The target was a DUF1659 domain-containing protein: MNFELAEQSIQYTFGNKRYTNGLKSRMIKNVKKGAAADDLKKVGQAIAGLQEDSLDDVILVQKQRVIEAAE

The starting binder was an antibody Fv: VH: QVQLVQSGAEVKKPGASVKVSCKAFGYGFTRSIIHWVRQAPGQGLEWVGWIIINIGIPNYAQKFQGRVTMTRDTSISTAYMELSRLRSDDTAVYYCARNLPEYLALGIWGQGTMVTVSS VL: DIQMTQSPSSVSASVGDRVTIACRASESVDDDLNWYQQRPGKAPQLLIYAASNLKSGVPSRFSGSGSGTDFTLTINSLQPEDFATYYCQQDQFLPWTFGGGTKLEIK

Co-folded model of the target and the binder:
């Protein structure tokens, strides 16, 4: 039995006191397989800068399918 | 005054490529995200992708992945969208647009570039 | 991808009327919902951002409300220049997605 990546997304959490509870999240769906973590962080930092927010968290969310070996 | 000015209309044959330019005036281009949105005749708006100008990293809608390339030249405050392997259903007006300060909403739009793909 | 459903697809109204346009997201987008106006032959223009914030220069007869999945654009006392197509759009989840549009026609 093996795992095969079915889909992935990345969740950015932005900090600013203007938000309810000080935090706001945004998600990028359909993140390409093999996307570099450094690039994902750079995107989050650039969005944070545009929103005048801090970048408080970056979470990669994956769904993996259980498949038969040697398929 | 902030303004986006696009290159002129294009007529292409199927299989060709088109490159549309979007020149920004009156602001710090490098602190923006430039989006590309298209509209086929009589149809609604369709997001093609964006490019974050300061880092040069694009993101494309899945249906255009592999056929679209978004780039920029910060020295002349210009963003570009190139669409390859054109087909007749790529006929549309292509808009560039820029986010508002502090928000991702598309506050400034270019005038649009009509791309016609006909055999 | 997040589906954005607008209703009605078209509406006929008279100058002075009050019109309400609905937009529904397939998943919660919090308040990350924008409204655009497109007059025939023109580029879209932003009216409302973050569900309820009026863009600078937009007349106060326009208002937006809602959060989560259900949003409303209201135009009070329609003017001749308001006859256009209106689009909602979410910006919480990439890819950005637009509603199908609501065409507002005179008479």
């Amino acid at each position: 039995m093996n795992f095969e990546l079915a889909e992935q997304s990345i969740q950015y959490t932005f900090g600013n006191k203007r938000y309810t509870n000080g935090l706001k999240s945004r998600m990028i769906k359909n993140v390409k397989k093999g996307a570099a973590a450094d690039d994902l962080k750079k995107v989050g930092q650039a969005i944070a800068g545009l929103q005048e927010d801090s970048l408080d968290d970056v979470i990669l969310v994956q769904k993996q399918r259980v498949i038969e070996a040697a398929e | 005054q902030v303004q986006l000015v696009q290159s002129g209309a294009e007529v292409k044959k199927p299989g060709a490529s088109v490159k549309v330019s979007c020149k920004a005036f009156g602001y710090g281009f490098t602190r923006s995200i430039i989006h590309w949105v298209r509209q086929a005749p009589g149809q609604g708006l369709e997001w093609v992708g964006w490019i974050i100008i300061n880092i040069g990293i694009p993101n494309y809608a899945q249906k255009f992945q592999g056929r679209v390339t978004m780039t920029r030249d910060t020295s002349i405050s210009t963003a570009y969208m190139e669409l390859s392997r054109l087909r007749s259903d790529d006929t549309a007006v292509y808009y560039c647009a820029r986010n508002l300060p502090e928000y991702l909403a598309l506050g400034i739009w270019g005038q649009g570039t009509m791309v016609t793909v006909s055999s | 991808d997040i589906q954005m459903t607008q209703s009605p697809s078209s509406v006929s109204a008279s100058v002075g009327d009050r019109v309400t346009i609905a937009c529904r997201a397939s998943e919660s987008v919090d308040d990350d919902l924008n409204w655009y106006q497109q007059r025939p032959g023109k580029a879209p223009q932003l009216l409302i951002y973050a569900a309820s914030n009026l863009k600078s220069g937009v007349p106060s007869r326009f208002s937006g409300s809602g959060s989560g999945t259900d949003f409303t654009l209201t135009i009070n006392s329609l003017q001749p220049e308001d006859f256009a197509t209106y689009y909602c759009q979410q910006d919480q989840f990439l890819p950005w997605t637009f509603g199908g549009g609501t065409k507002l026609e005179i008479k």

The site had a helical side and a strand side. VH laid hydrophobic residues against target Val43, Ala46, Ile47 and Leu50, all in a helix. VL paired its backbone with a target strand and formed salt bridges with that strand's Lys24, Arg26 and Lys29. Residues are numbered sequentially along each chain. All structures and outcomes here were computed, and none was measured in the lab.

## VH Trp50Pro

This replacement was predicted to be highly unfavorable for binding compared with the reference, meaning the best design so far (here, the start). Trp50, in CDR-H2, had rested against target Ile47. The mutant could not be placed reliably on the target, so its contacts were unknown. Proline probably cost a broad hydrophobic surface and may have distorted the backbone.

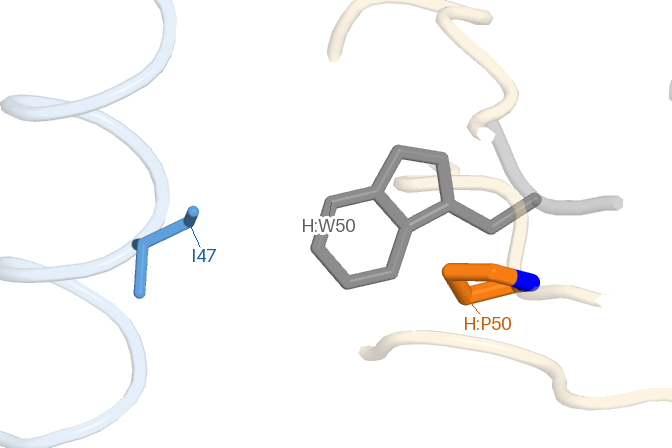
VH Trp50Pro beside target Ile47, with the old side chain in gray, the new one in orange and the target in blue. In every panel, a dashed line is a polar contact in that particular model; the text counts only contacts that most of the models share.

## VH Ile52Glu

The Ile52Glu mutant was dropped, with weaker predicted binding. Ile52, also in CDR-H2, had nestled against target Val43 and Ala46. Glutamate yielded no trustworthy model of the complex, but a charge would plausibly be costly to bury against this nonpolar patch.

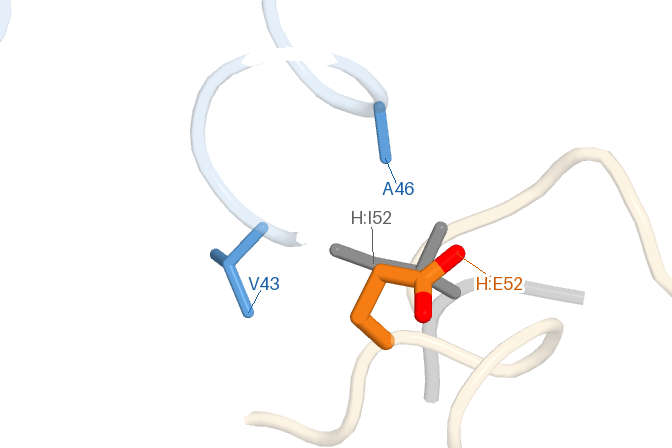
VH Ile52Glu with target Val43 and Ala46.

## VL Gln92Leu

After Gln92Leu, the binder was expected to hold on about as tightly as the reference, which stayed in place. Gln92, in CDR-L3, had shared a backbone hydrogen bond with target Met27. Leucine only skimmed the strand, and salt bridges from VL Asp31 to target Lys24 and from VL Asp32 and Asp91 to target Arg26 disappeared. The contacts did not explain why these losses were tolerated.

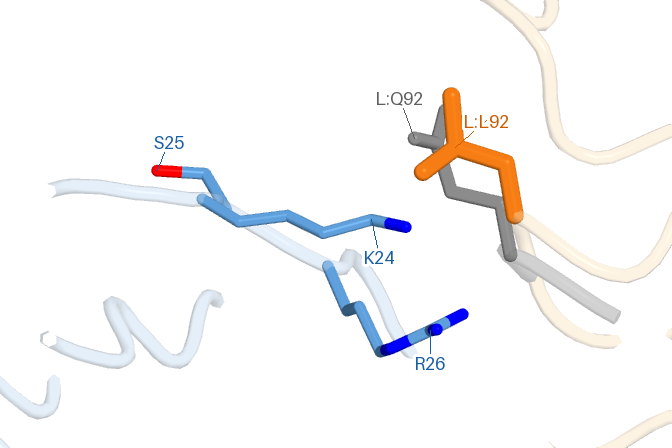
VL Gln92Leu with target Lys24, Ser25 and Arg26.

## VH Glu102Ser

Set against the reference, Glu102Ser showed superior predicted binding and was carried forward. Glu102, in CDR-H3, had held its negative charge close to target Glu52. Serine kept the backbone hydrogen bond with target Leu50 and hydrogen-bonded to Glu52, while VH Asn99 settled against Leu50. Relief of charge repulsion was the likely benefit.

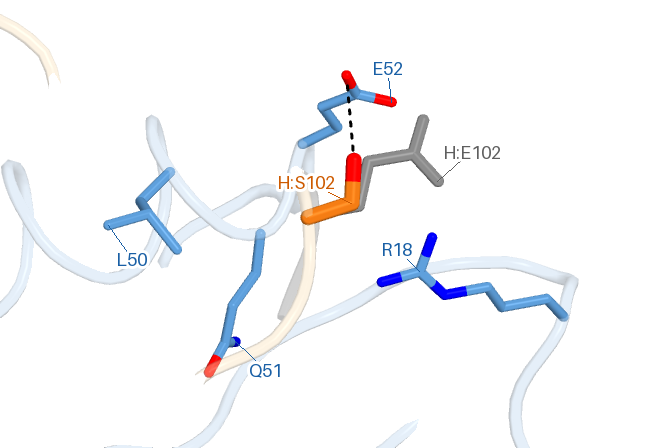
VH Glu102Ser among target Arg18, Leu50, Gln51 and Glu52.

## VH Leu100Asp

The modelled effect of Leu100Asp on binding was unfavorable. This CDR-H3 leucine had only grazed target Leu50, and aspartate found no stable partner. VH Leu104 gained contact with target Gln51, but VH Asn99 lost its packing against Leu50. The new charge may have unsettled the loop.

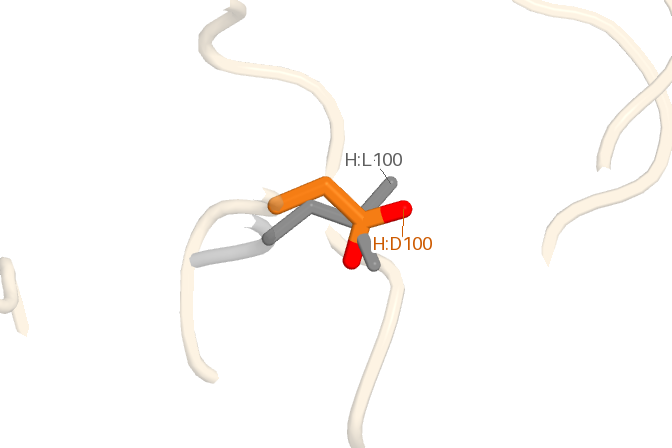
VH Leu100Asp, with no target residue near enough to draw.

## VL Trp96Met

The Trp96Met mutant was a keeper, predicted to bind far better, and became the reference. Neither side chain at this CDR-L3 position made lasting contact with the target. VL Gln92 gained a hydrogen bond to the backbone of target Ser25, which hardly explained so large a gain. Perhaps the slimmer, more flexible methionine let the surrounding loops sit better.

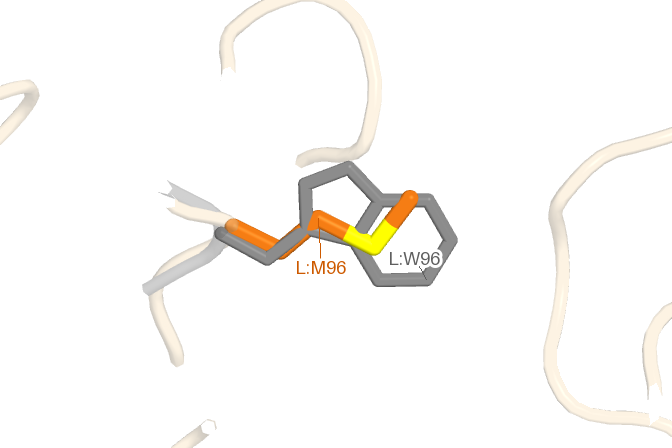
VL Trp96Met, with no target residue within drawing range.

## VH Ser102Arg

With Ser102Arg, the binder was predicted to grip more tightly, and this mutant took over as the reference. In the model containing VL Met96, serine had made only faint contact with target Leu50, Gln51 and Glu52. Arginine lay against target Arg18 and Glu52, forming a salt bridge with Glu52 and a backbone hydrogen bond to Arg18. These apparently outweighed repulsion between the arginines. The progression from acidic to neutral to basic fitted a position facing a negative charge.

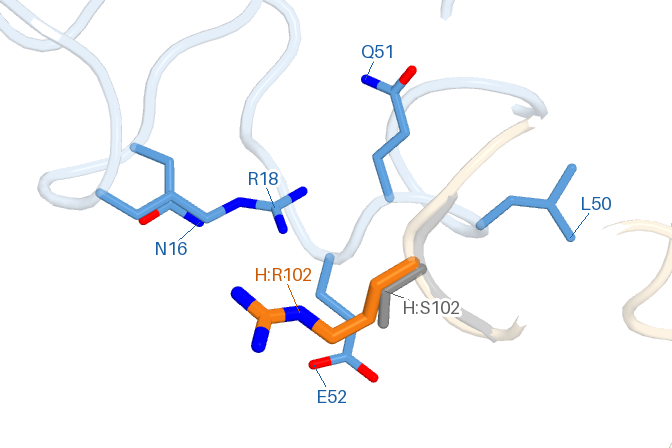
VH Ser102Arg among target Asn16, Arg18, Leu50, Gln51 and Glu52.

## VH Ile55Arg

Compared with the reference, Ile55Arg had inferior computed binding. Ile55, in CDR-H2, had covered target Lys42, Val43 and Ala46, whereas arginine merely brushed Lys42 and Ala46. Farther away, VL Asp1 lost its hydrogen bond to target Asn30, and VL Glu27 its salt bridge with target Lys29. Arginine probably suited neither the nonpolar surface nor the neighboring lysine's charge.

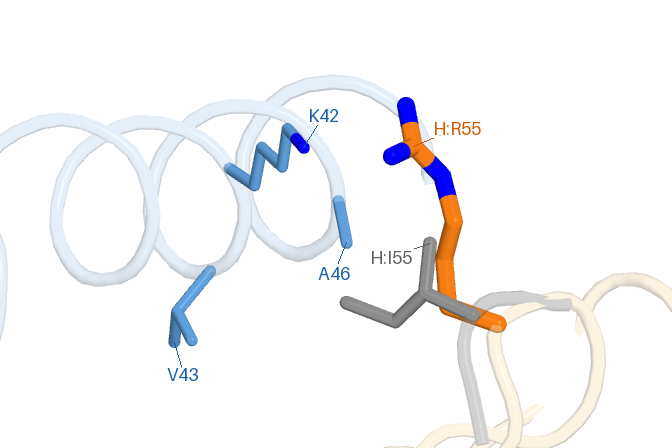
VH Ile55Arg with target Lys42, Val43 and Ala46.

## VL Gln92Thr

Gln92Thr was predicted to be neutral for binding and was not kept. Threonine gave up the hydrogen bond to target Ser25 but preserved the backbone pairing with target Met27. That suggested the Ser25 bond contributed little by itself.

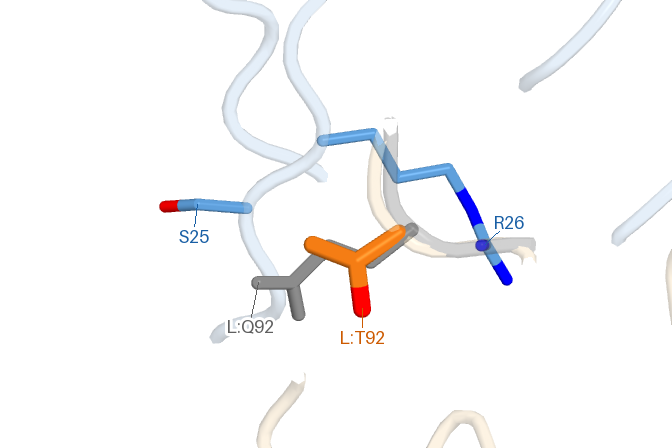
VL Gln92Thr beside target Ser25 and Arg26.

## VL Phe93Thr

The Phe93Thr mutant brought neither gain nor loss in predicted binding, so the reference stood. Phenylalanine, in CDR-L3, had leaned on target Met27 and Lys29, and the much smaller threonine did the same. An aromatic ring seemed unnecessary here.

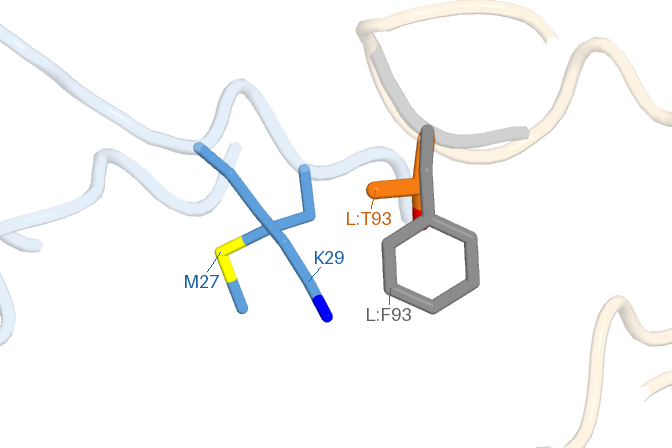
VL Phe93Thr beside target Met27 and Lys29.

## VH Ile52Asp

After Ile52Asp, the binder was expected to hold the target far more loosely than the reference did. Isoleucine had sat against target Ala46, which aspartate scarcely reached. Hydrogen bonds from VH Arg102 to target Arg18 and from VL Gln92 to target Ser25 vanished, as did the salt bridge between VL Asp31 and target Lys24. Like glutamate earlier, aspartate probably put a charge where the helix offered nothing to compensate for lost water.

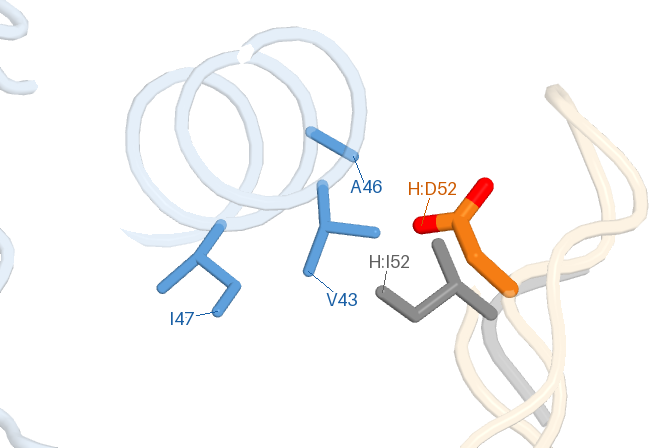
VH Ile52Asp with target Val43, Ala46 and Ile47.

## VL Gln92His

In modelled binding, Gln92His was indistinguishable from the reference, and glutamine stayed. Histidine reproduced both the hydrogen bond to target Ser25 and the backbone pairing with target Met27. Together with leucine and threonine, it pointed to a tolerant position.

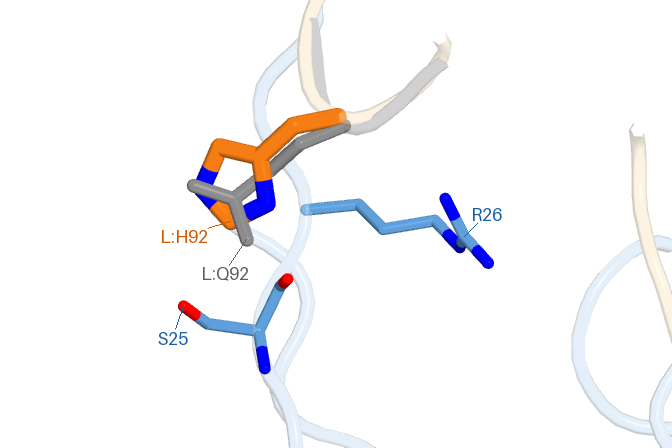
VL Gln92His beside target Ser25 and Arg26.

## VL Phe93Tyr

The computed effect of Phe93Tyr on binding was neutral, leaving the reference unchanged. Tyrosine lay against target Met27 and Lys29 just as phenylalanine had, and its added hydroxyl picked up no hydrogen bond to the target.

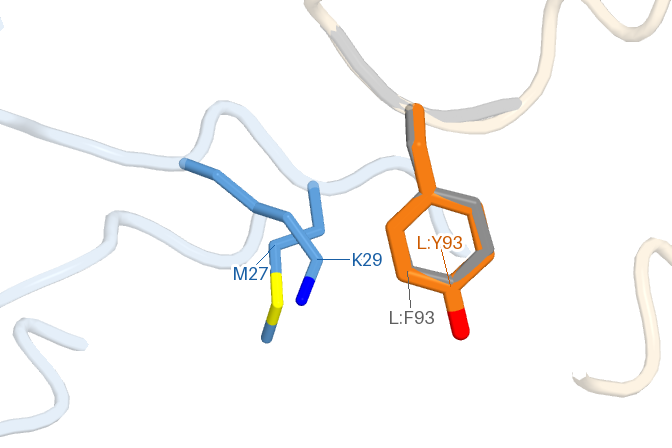
VL Phe93Tyr beside target Met27 and Lys29.

## VH Ile52Val

The Ile52Val mutant was predicted to bind worse and was discarded. Valine, one carbon smaller, kept little of isoleucine's contact with target Ala46, and VH Ile55 lost its hold on that residue too. The hydrogen bonds from VH Arg102 to target Arg18 and VL Gln92 to target Ser25 also went. New packing of VH Ile57 against target Asp39 and VH Leu104 against target Leu50 apparently did not compensate. Position 52 seemed to need reach as well as hydrophobicity.

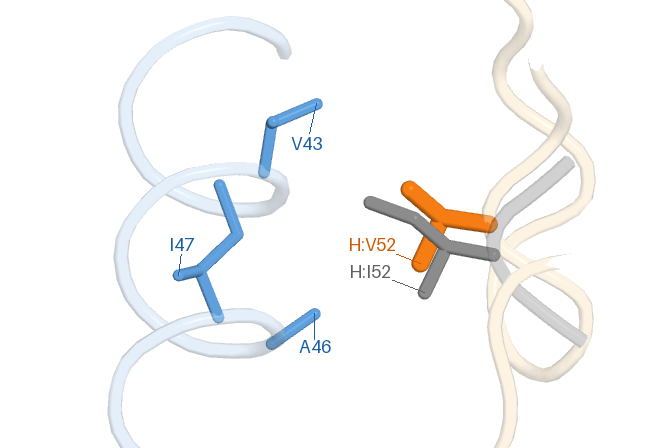
VH Ile52Val with target Val43, Ala46 and Ile47.

## VH Asn99Tyr

Next to the reference, Asn99Tyr fell short in predicted binding. Asn99, in CDR-H3, had lightly touched target Leu50, while tyrosine hydrogen-bonded to target Gln51. Other contacts shifted: VH Trp50 reached target Ile28, VH Ile52 moved from target Ala46 to Ile47, and the backbone hydrogen bond to target Arg18 passed from VH Arg102 to Pro101. These exchanges did not clearly explain the result, though the bulky ring may have nudged VH out of its preferred fit.

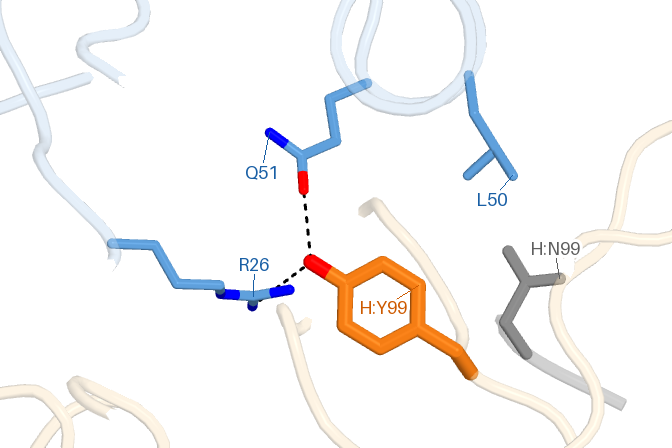
VH Asn99Tyr among target Arg26, Leu50 and Gln51.

## What the predictions favored

The best design carried VH Glu102Arg + VL Trp96Met and was predicted to bind far better than the start: VH: QVQLVQSGAEVKKPGASVKVSCKAFGYGFTRSIIHWVRQAPGQGLEWVGWIIINIGIPNYAQKFQGRVTMTRDTSISTAYMELSRLRSDDTAVYYCARNLPRYLALGIWGQGTMVTVSS VL: DIQMTQSPSSVSASVGDRVTIACRASESVDDDLNWYQQRPGKAPQLLIYAASNLKSGVPSRFSGSGSGTDFTLTINSLQPEDFATYYCQQDQFLPMTFGGGTKLEIK

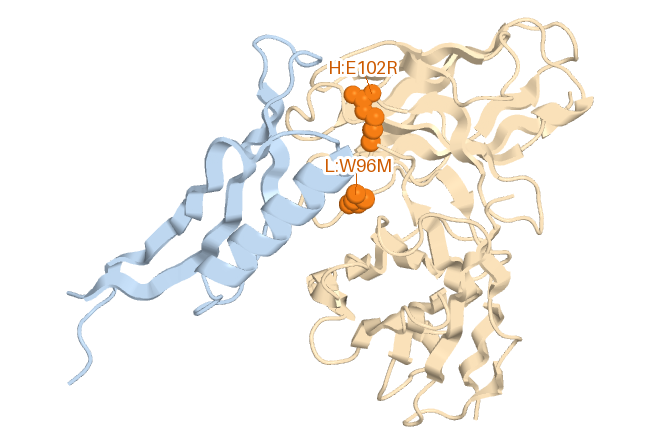
The final complex, with the target in pale blue, the binder in pale orange and side chains that differ from the start as orange spheres.

Against the target helix, the predictions favored a well-filled hydrophobic surface of VH Trp50, Ile52 and Ile55, accompanied by VH Ile33 and Ile57, which were never varied. Opposite target Glu52, they favored arginine at VH 102 over serine, and serine over glutamate.

Along the target strand, the best model paired the backbone of VL 92 and 94 with the target and matched its basic residues with VL Glu27, Asp31, Asp32 and Asp91, though those acids were not tested by replacement. VL 92 and 93 accepted every side chain tried, while VL 96 strongly preferred methionine to tryptophan despite making no steady contact.

The choices to avoid, according to the models, were proline at VH 50, an acid or a shorter side chain at VH 52, arginine at VH 55, tyrosine at VH 99, and an acid at VH 100 or 102.